# Designing a minibinder against a Bradyrhizobium protein

The target was a zinc- or iron-chelating domain-containing protein from Bradyrhizobium, or possibly one domain of it.

Target sequence: MGTSDERQCGDCTLCCKVMAIEALAKPVGRWCTHCKPGRGCAIYAGRPAECEAFTCLWLADGLLDQRWKPSRSKLVVTTSEDGVEIRCDPGSPNAWRREPYAAEIRAWAEEGERNDMTVVVIIGQRMILVTPEHEFDLGIIGPDERIVRELDGTKVVGATVVRATELDATSDVGGARSTG

Starting minibinder, 63 residues: QPYFFSEKLSKEENERLLREARAEAERLRKETGVSLATLTIFLMARNIRRALGGKPSFIYPRQ

Co-folded model of the target and the binder:
Amino acid sequence: MGTSDERQCGDCTLCCKVMAIEALAKPVGRWCTHCKPGRGCAIYAGRPAECEAFTCLWLADGLLDQRWKPSRSKLVVTTSEDGVEIRCDPGSPNAWRREPYAAEIRAWAEEGERNDMTVVVIIGQRMILVTPEHEFDLGIIGPDERIVRELDGTKVVGATVVRATELDATSDVGGARSTG
Amino acid sequence: QPYFFSEKLSKEENERLLREARAEAERLRKETGVSLATLTIFLMARNIRRALGGKPSFIYPRQ
């Protein structure tokens, strides 16, 4: 079936470090105890559902070339309705700043601005919002927190962190501006 | 921070949206000079957003 394509997990194990695994109580940024780094998962056939469900962009249909294989780049890239997320190995926290990755991330930030999409670098729990003109280092972001951008036209001129419950109240707050 | 965001769409819908994103990216690369990969990534994100009703997380300003 496979023609030795590089689009299998094979010896790539970086997601076993950068992703939290709730079923195993594994925190973000630490190697899973079942992982033999660079060789594979010792329990692959019986992996937790979380690990089975995860798919990085490099695996998805060859959108990124071989330099982006996570074991090589130290970066795990995913997409969502919000844009691009780049999870950087905390043991190589500057990997995203080196070429050829830095140039591509700049290009993604430009395209994101044109499409009202975000590019976020994630190092453990630390998040950095990347725009063409700025990097907004937002510090540690918890699961109950959200990033709110300040815009001037299409340009992001600021970013803040709020609790998700504060944003849920905005369904009523929108009326406060209009009083109508 | 969730690492599962496409779960709101079926596997078949994700595959269809990705095919559409690639087809559009092929046309746009000639006009823009932006790489096929970059265009496909952002068109896929846009297609996901549209499929979910165009209401992204609070990363964007509310419309």
């Amino acid at each position: 079936m496979g023609t030795s394509d590089e689009r299998q997990c094979g010896d790539c194990t970086l997601c076993c470090k950068v992703m939290a695994i709730e079923a195993l109580a594994k925190p973000v940024g630490r190697w899973c105890t079942h992982c033999k780094p660079g060789r594979g998962c010792a329990i692959y056939a019986g992996r937790p559902a979380e690990c089975e469900a995860f798919t990085c962009l490099w695996l998805a249909d060859g959108l990124l070339d071989q330099r982006w294989k996570p074991s090589r780049s130290k970066l795990v890239v995913t997409t969502s309705e919000d844009g691009v997320e780049i999870r950087c190995d905390p043991g190589s926290p500057n990997a995203w700043r080196r070429e050829p990755y830095a140039a591509e991330i700049r290009a993604w930030a430009e395209e994101g601005e044109r499409n009202d999409m975000t590019v976020v670098v994630i190092i453990g729990q630390r998040m950095i919002l990347v725009t063409p003109e700025h990097e907004f280092d937002l510090g540690i972001i918890g699961p109950d927190e959200r990033i709110v951008r300040e815009l001037d036209g299409t340009k992001v001129v600021g970013a803040t962190v709020v609790r998700a419950t504060e944003l849920d109240a905005t369904s009523d707050v929108g009326g406060a501006r209009s009083t109508g | 921070q969730p690492y599962f965001f496409s779960e709101k769409l079926s596997k078949e819908e994700n595959e269809r949206l990705l095919r559409e994103a690639r087809a559009e990216a092929e046309r746009l690369r000639k006009e823009t000079g932006v790489s096929l990969a970059t265009l496909t990534i952002f068109l896929m994100a846009r297609n996901i957003r549209r499929a979910l009703g165009g209401k992204p997380s609070f990363i964007y300003p509310r419309q």

The site combined a hydrophobic surface (target L57, L63, V84, W108 and M117) with acidic residues (target D61, E81 and D116). The binder's second helix covered the hydrophobic part, while its K8, R22 and R49 formed salt bridges with the acids.

All complexes described here were computed models, so every binding outcome is a prediction rather than a measurement. Each mutant was made from the best binder so far, called the working design, and compared with it.

## 1. Q1→R

Q1, at the binder's N-terminus, had no lasting contact with the target. The mutant was level by the score and was not kept. Arginine found no partner either, which probably explains why the added charge mattered little.

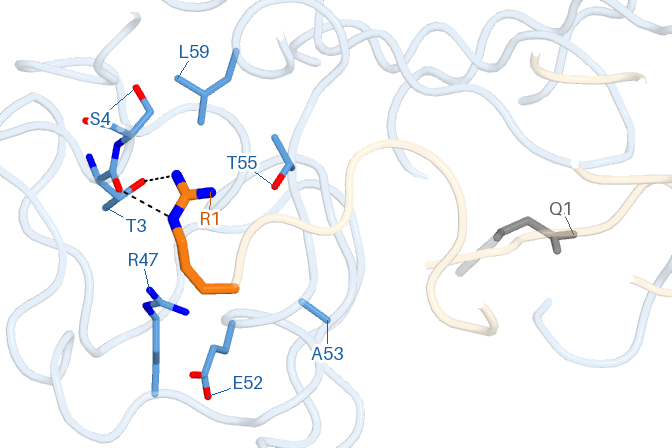
Q1→R overlaid on the new pose, with the old side chain gray, the new one orange, and target residues including R47, E52 and A53 blue. These views use one predicted model apiece and draw its polar contacts as dashes; a bond that most other predictions lack is treated as absent in the text.

## 2. I48→Y

I48, in the second helix, rested against target S80 and E81. The score did not separate the two designs, so isoleucine stayed. Tyrosine also reached target T79, and the binder moved so that its L18 met target A60. There was apparently room for a ring, but no reward for it.

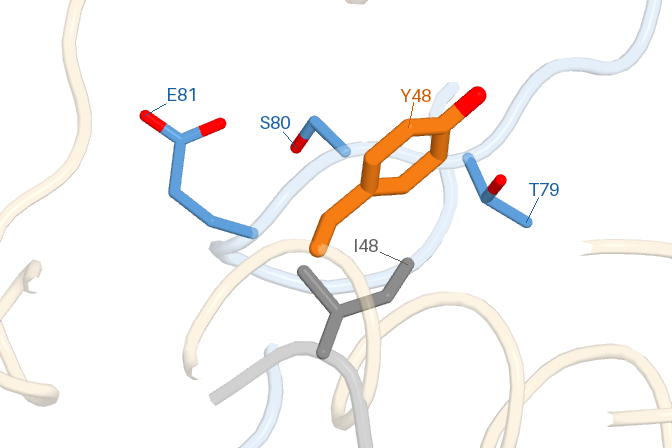
I48→Y beside target T79, S80 and E81.

## 3. F42→Y

F42, also in the second helix, lay among target V84, W108, E111, G112 and M117. Tyrosine was inferior by the score and was dropped. In a shifted pose, it kept those neighbors and added a hydrogen bond to the backbone of target W108. That bond may not have repaid the cost of fitting a hydroxyl into a largely hydrophobic pocket.

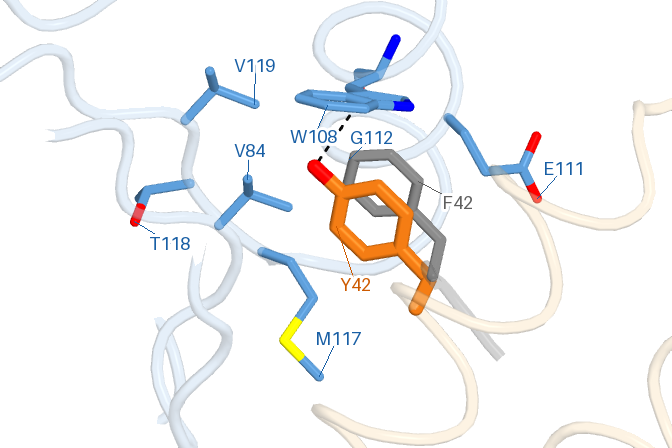
F42→Y among target V84, W108, E111, G112 and M117.

## 4. L18→G

L18, in the first helix, only grazed target D61 and L63. By the score, glycine was comparable, and the working design stood. Glycine made no stable contact, while a change of pose brought binder I41 against target T79. Leucine seemed to contribute little in this arrangement.

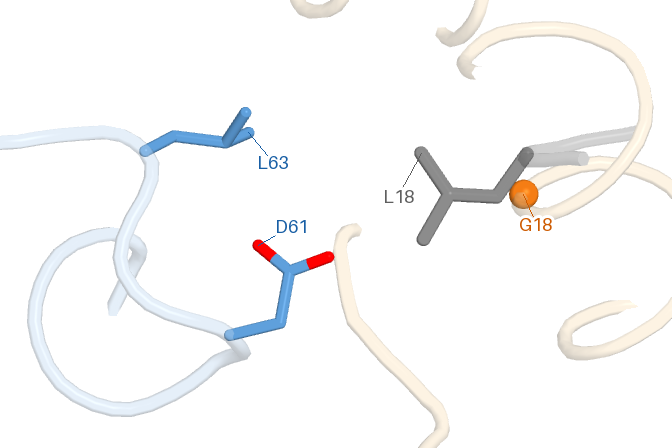
L18→G near target D61 and L63.

## 5. S57→Q

S57, in the loop after the second helix, had no regular partner on the target. The result was a tie by the score, and serine remained. Glutamine brushed target N115 and D116, probably too lightly to matter.

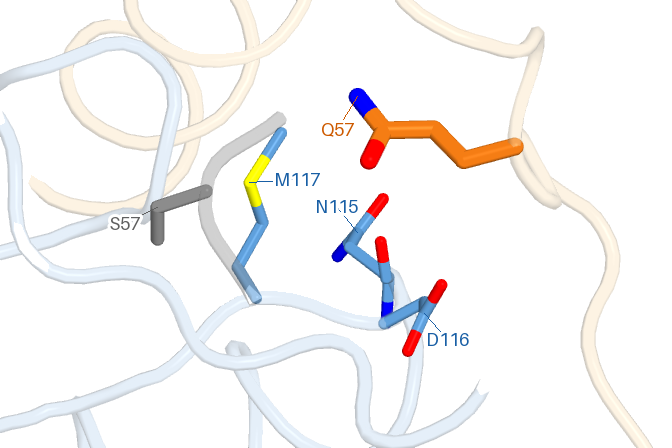
S57→Q in overlay, with target N115, D116 and M117.

## 6. Y3→H + L39→I + I59→R

Y3, in the N-terminal loop, lightly touched target E50 and F54. L39, in the second helix, skimmed target E111, and I59, in the C-terminal strand, had no persistent contact. Together the mutations were neutral by the score, and none was kept. The binder shifted, but no new side chain engaged the target, suggesting that little had been lost or gained.

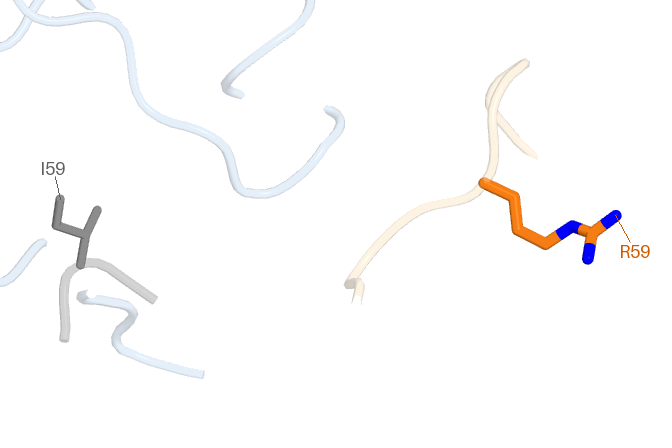
I59→R in overlay, with no target residue close enough to draw.

## 7. Y60→E

Y60, in the C-terminal strand, had no stable hold on the target. This mutant was superior by the score and became the working design. Glutamate formed a salt bridge with target R146. As the binder repositioned, its K55 settled against target E81 and formed a salt bridge with target D82, while its R49 lost packing with E81. The new charge pairs plausibly supplied the gain.

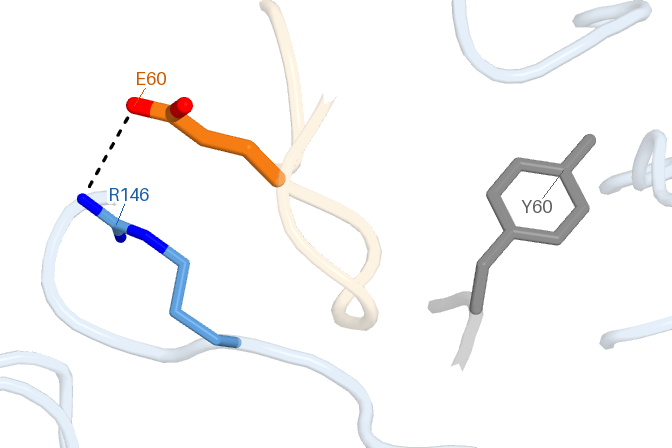
Y60→E in overlay, with target R146.

## 8. K55→S

Loop residue K55 now lay against target E81 and D82, pairing with the charge of the latter. Serine proved equivalent by the score and was not adopted. It touched target E81 but lost the salt bridge. Meanwhile, binder R49 regained its packing with E81, and binder R62 left the like charge of target R87. Either these changes compensated or the bridge was worth little.

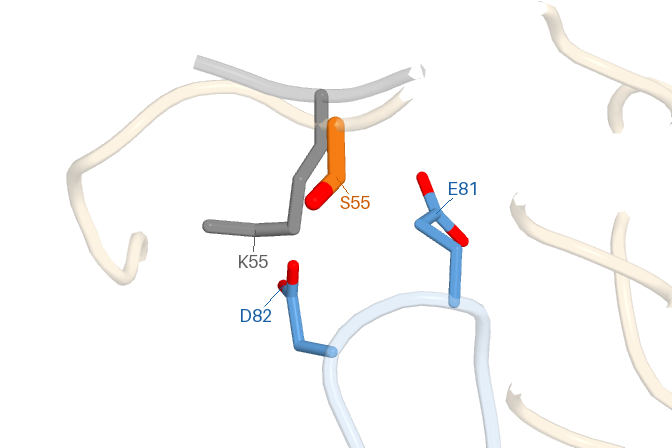
K55→S beside target E81 and D82.

## 9. E15→Q

E15, in the first helix, made no consistent target contact. Removing its charge left the design about equal by the score, so glutamate stayed. Glutamine was likewise unengaged, and a new salt bridge between binder R62 and target E81 brought no evident benefit.

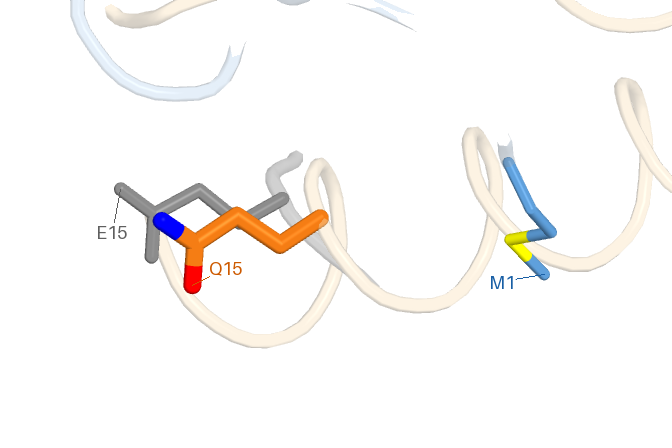
E15→Q with target M1.

## 10. S57→W

S57 still lacked a firm partner. The mutant matched the working design by the score and was set aside. Tryptophan lay against target V148 and L167, and binder K11 gained a hydrogen bond to the backbone of target E52. The contacts do not explain why these additions brought no advantage.

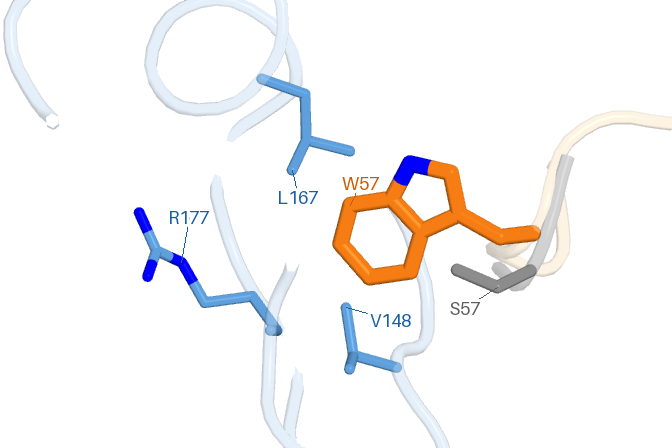
S57→W with target V148, L167 and R177.

## 11. M44→Y

M44, in the second helix, made only glancing contact with target T79. By the score, tyrosine was superior, and it joined E60 in the working design. The ring rested on T79, and in the adjusted pose binder I48 reached that residue too. Binder L18 and R49 gained packing with target A60 and E81, respectively, although binder F5 left target L57. A broader, more rigid side chain may have seated the helix better.

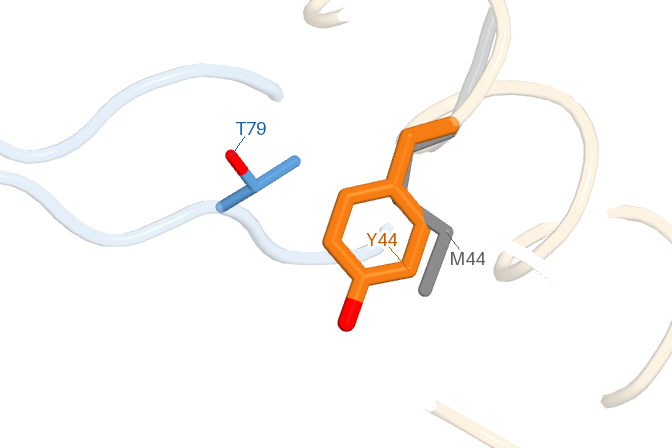
M44→Y beside target T79.

## 12. N14→Q + E15→M + E60→Y

Neither N14 nor E15, in the first helix, held the target, and E60 no longer kept its salt bridge with target R146. The combination was superior by the score, and all three mutations were carried forward.

Binder Q14 hydrogen-bonded to the backbone of target A53, and binder M15 lay against target T55 and A60. The restored Y60 contacted target R146 and L167, while its backbone paired with those of target I147 and R149, as in a β-sheet. At the other end, binder Y3, F4 and F5 gained contacts with target V28, E22 and C15, respectively.

The benefit probably came from this wider interface, but no single mutation can be credited. Tyrosine at position 60 had earlier been unengaged, so its role appeared to depend on the rest of the binder.

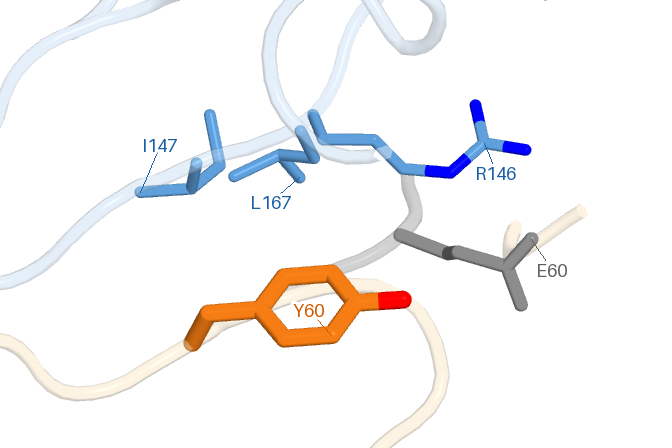
E60→Y in overlay, with target R146, I147 and L167.

## 13. K55→L

By now K55 only brushed target E81. Leucine was inferior by the score, and lysine was retained. The new side chain found no partner. Farther away, binder F5 lost target C15 and I21, and binder K11 lost its packing with target A53. Since serine had been tolerated in an earlier pose, these indirect losses seem a likelier cause than the missing charge.

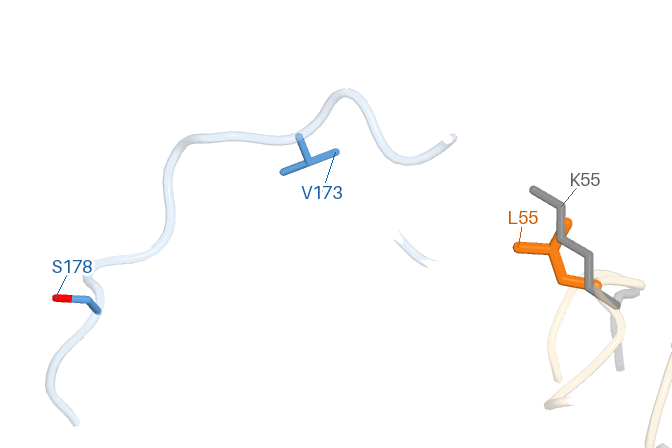
K55→L with target V173 and S178.

## 14. Y3→W

Y3 now nestled among target V28, I122, Q125 and I141, with hydrogen bonds to the backbones of target A20, Q125 and I141. Tryptophan came out even by the score and was not kept. It lay on target G142 and P143 instead, while binder P2 and F4 lost contacts and binder E7 met target A53. The alternative packing may have offset the losses.

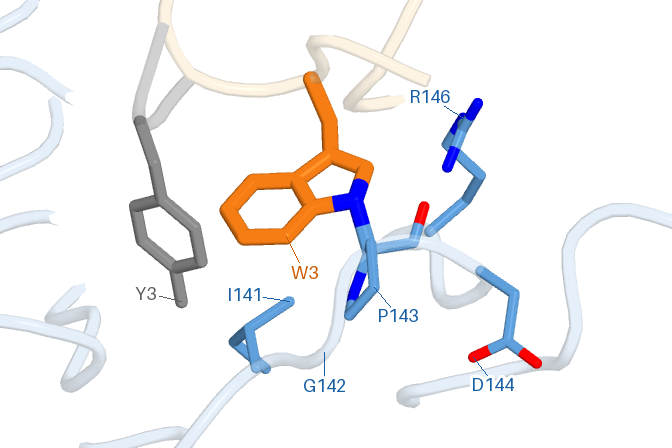
Y3→W in overlay, with target I141, G142, P143, D144 and R146.

## 15. F42→L

F42 still occupied the pocket formed by target V84, W108, E111, G112 and M117. The score placed this mutant as inferior, so phenylalanine stayed. Leucine lost target V84 and W108, and binder F5 lost several partners, despite new contacts from binder Q14, L18 and I41. Taken with the tyrosine mutant, this suggested that the pocket favored a full aromatic ring without a polar tip.

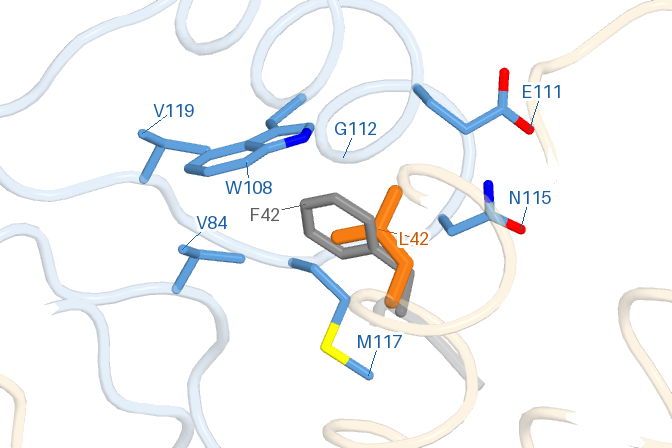
F42→L among target V84, W108, E111, G112 and M117.

## 16. I48→E + F58→Q + Q63→Y

I48 rested on target T79, S80 and E81. Loop residue F58 lay against target M127, I141, R146 and I147, with its backbone bonded to target D82 and I147. The terminal Q63 hydrogen-bonded to the backbone of target G153. This mutant was far inferior by the score and was discarded.

Binder E48 placed a negative charge beside target E81, and neither Q58 nor Y63 held the target. The binder moved, and its P2 and Y3 lost contacts too. Charge repulsion and the loss of a hydrophobic anchor were both plausible causes, but their shares cannot be separated.

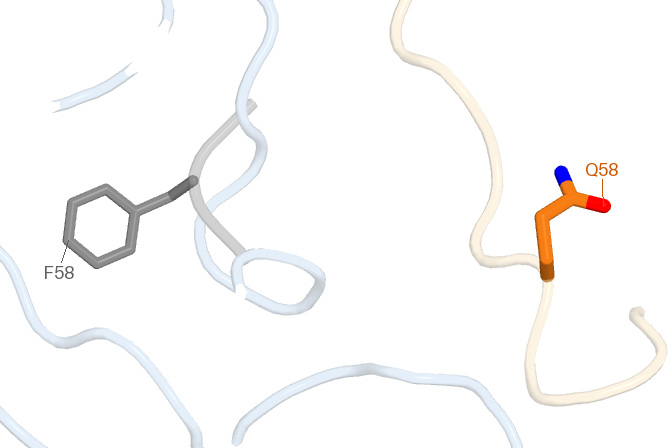
F58→Q in overlay, with no target residue near enough to show.

## 17. F5→R + Q14→V + F58→Q

F5 sat among target C15, M19, I21, E50, C51 and F54. Binder Q14 bonded to the backbone of target A53, and binder F58 covered the patch around target M127, I141 and I147. By the score the mutant was inferior, leaving the working design unchanged.

In the altered pose, R5 merely grazed target E81, V14 had no partner, and Q58 skimmed target R146 and L167. Binder F4 moved onto target M19 and F54, perhaps partly replacing F5. Exchanging two interface rings for polar side chains probably hurt, although none of the mutations was tested alone.

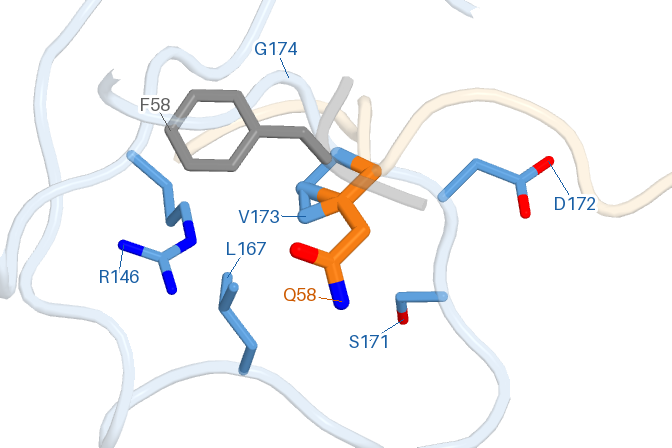
F58→Q in overlay, with target residues including R146 and L167.

## What the predictions favor

The best design overall was mutant 12, which was far superior to the start by the score and had a confidently predicted interface. Its net mutations were N14→Q + E15→M + M44→Y, since position 60 had returned to tyrosine.

Final sequence: QPYFFSEKLSKEEQMRLLREARAEAERLRKETGVSLATLTIFLYARNIRRALGGKPSFIYPRQ

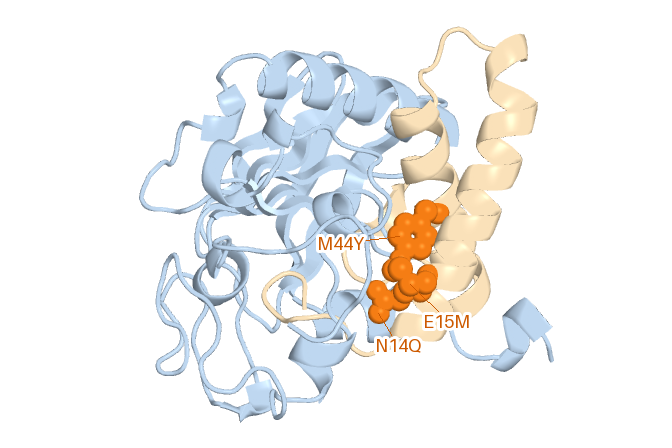
The final complex, with the target pale blue, the binder pale orange, and side chains that differ from the start as orange spheres.

The predictions favor a hydrophobic helix face over target L57, V84, W108 and M117, built from binder I41, F42 and A45. Phenylalanine at 42 has the clearest support, since both tyrosine and leucine were inferior. Beside target T79, they favor tyrosine at binder position 44 and an uncharged, bulky residue at 48. Binder K8, R22 and R49 complement the target's acids, although these positions were never varied.

Beyond that core, the favored binder engages the target through Q14 and M15 in its first helix and through both ends of its chain. Its F5 and F58 cover separate hydrophobic patches, and its backbone from 58 to 62 pairs with the target strand from I147 to L151. Support for these features comes from modeled contacts and combined mutations, so their individual value is less certain.

The changes to avoid are a smaller or more polar side chain at binder position 42, leucine at 55 and, more tentatively, an acid at 48 or polar replacements at 5 and 58. Extra bulk was no guarantee of better predicted binding: tyrosine at 48 and tryptophan at 57 both added contacts without improving the design.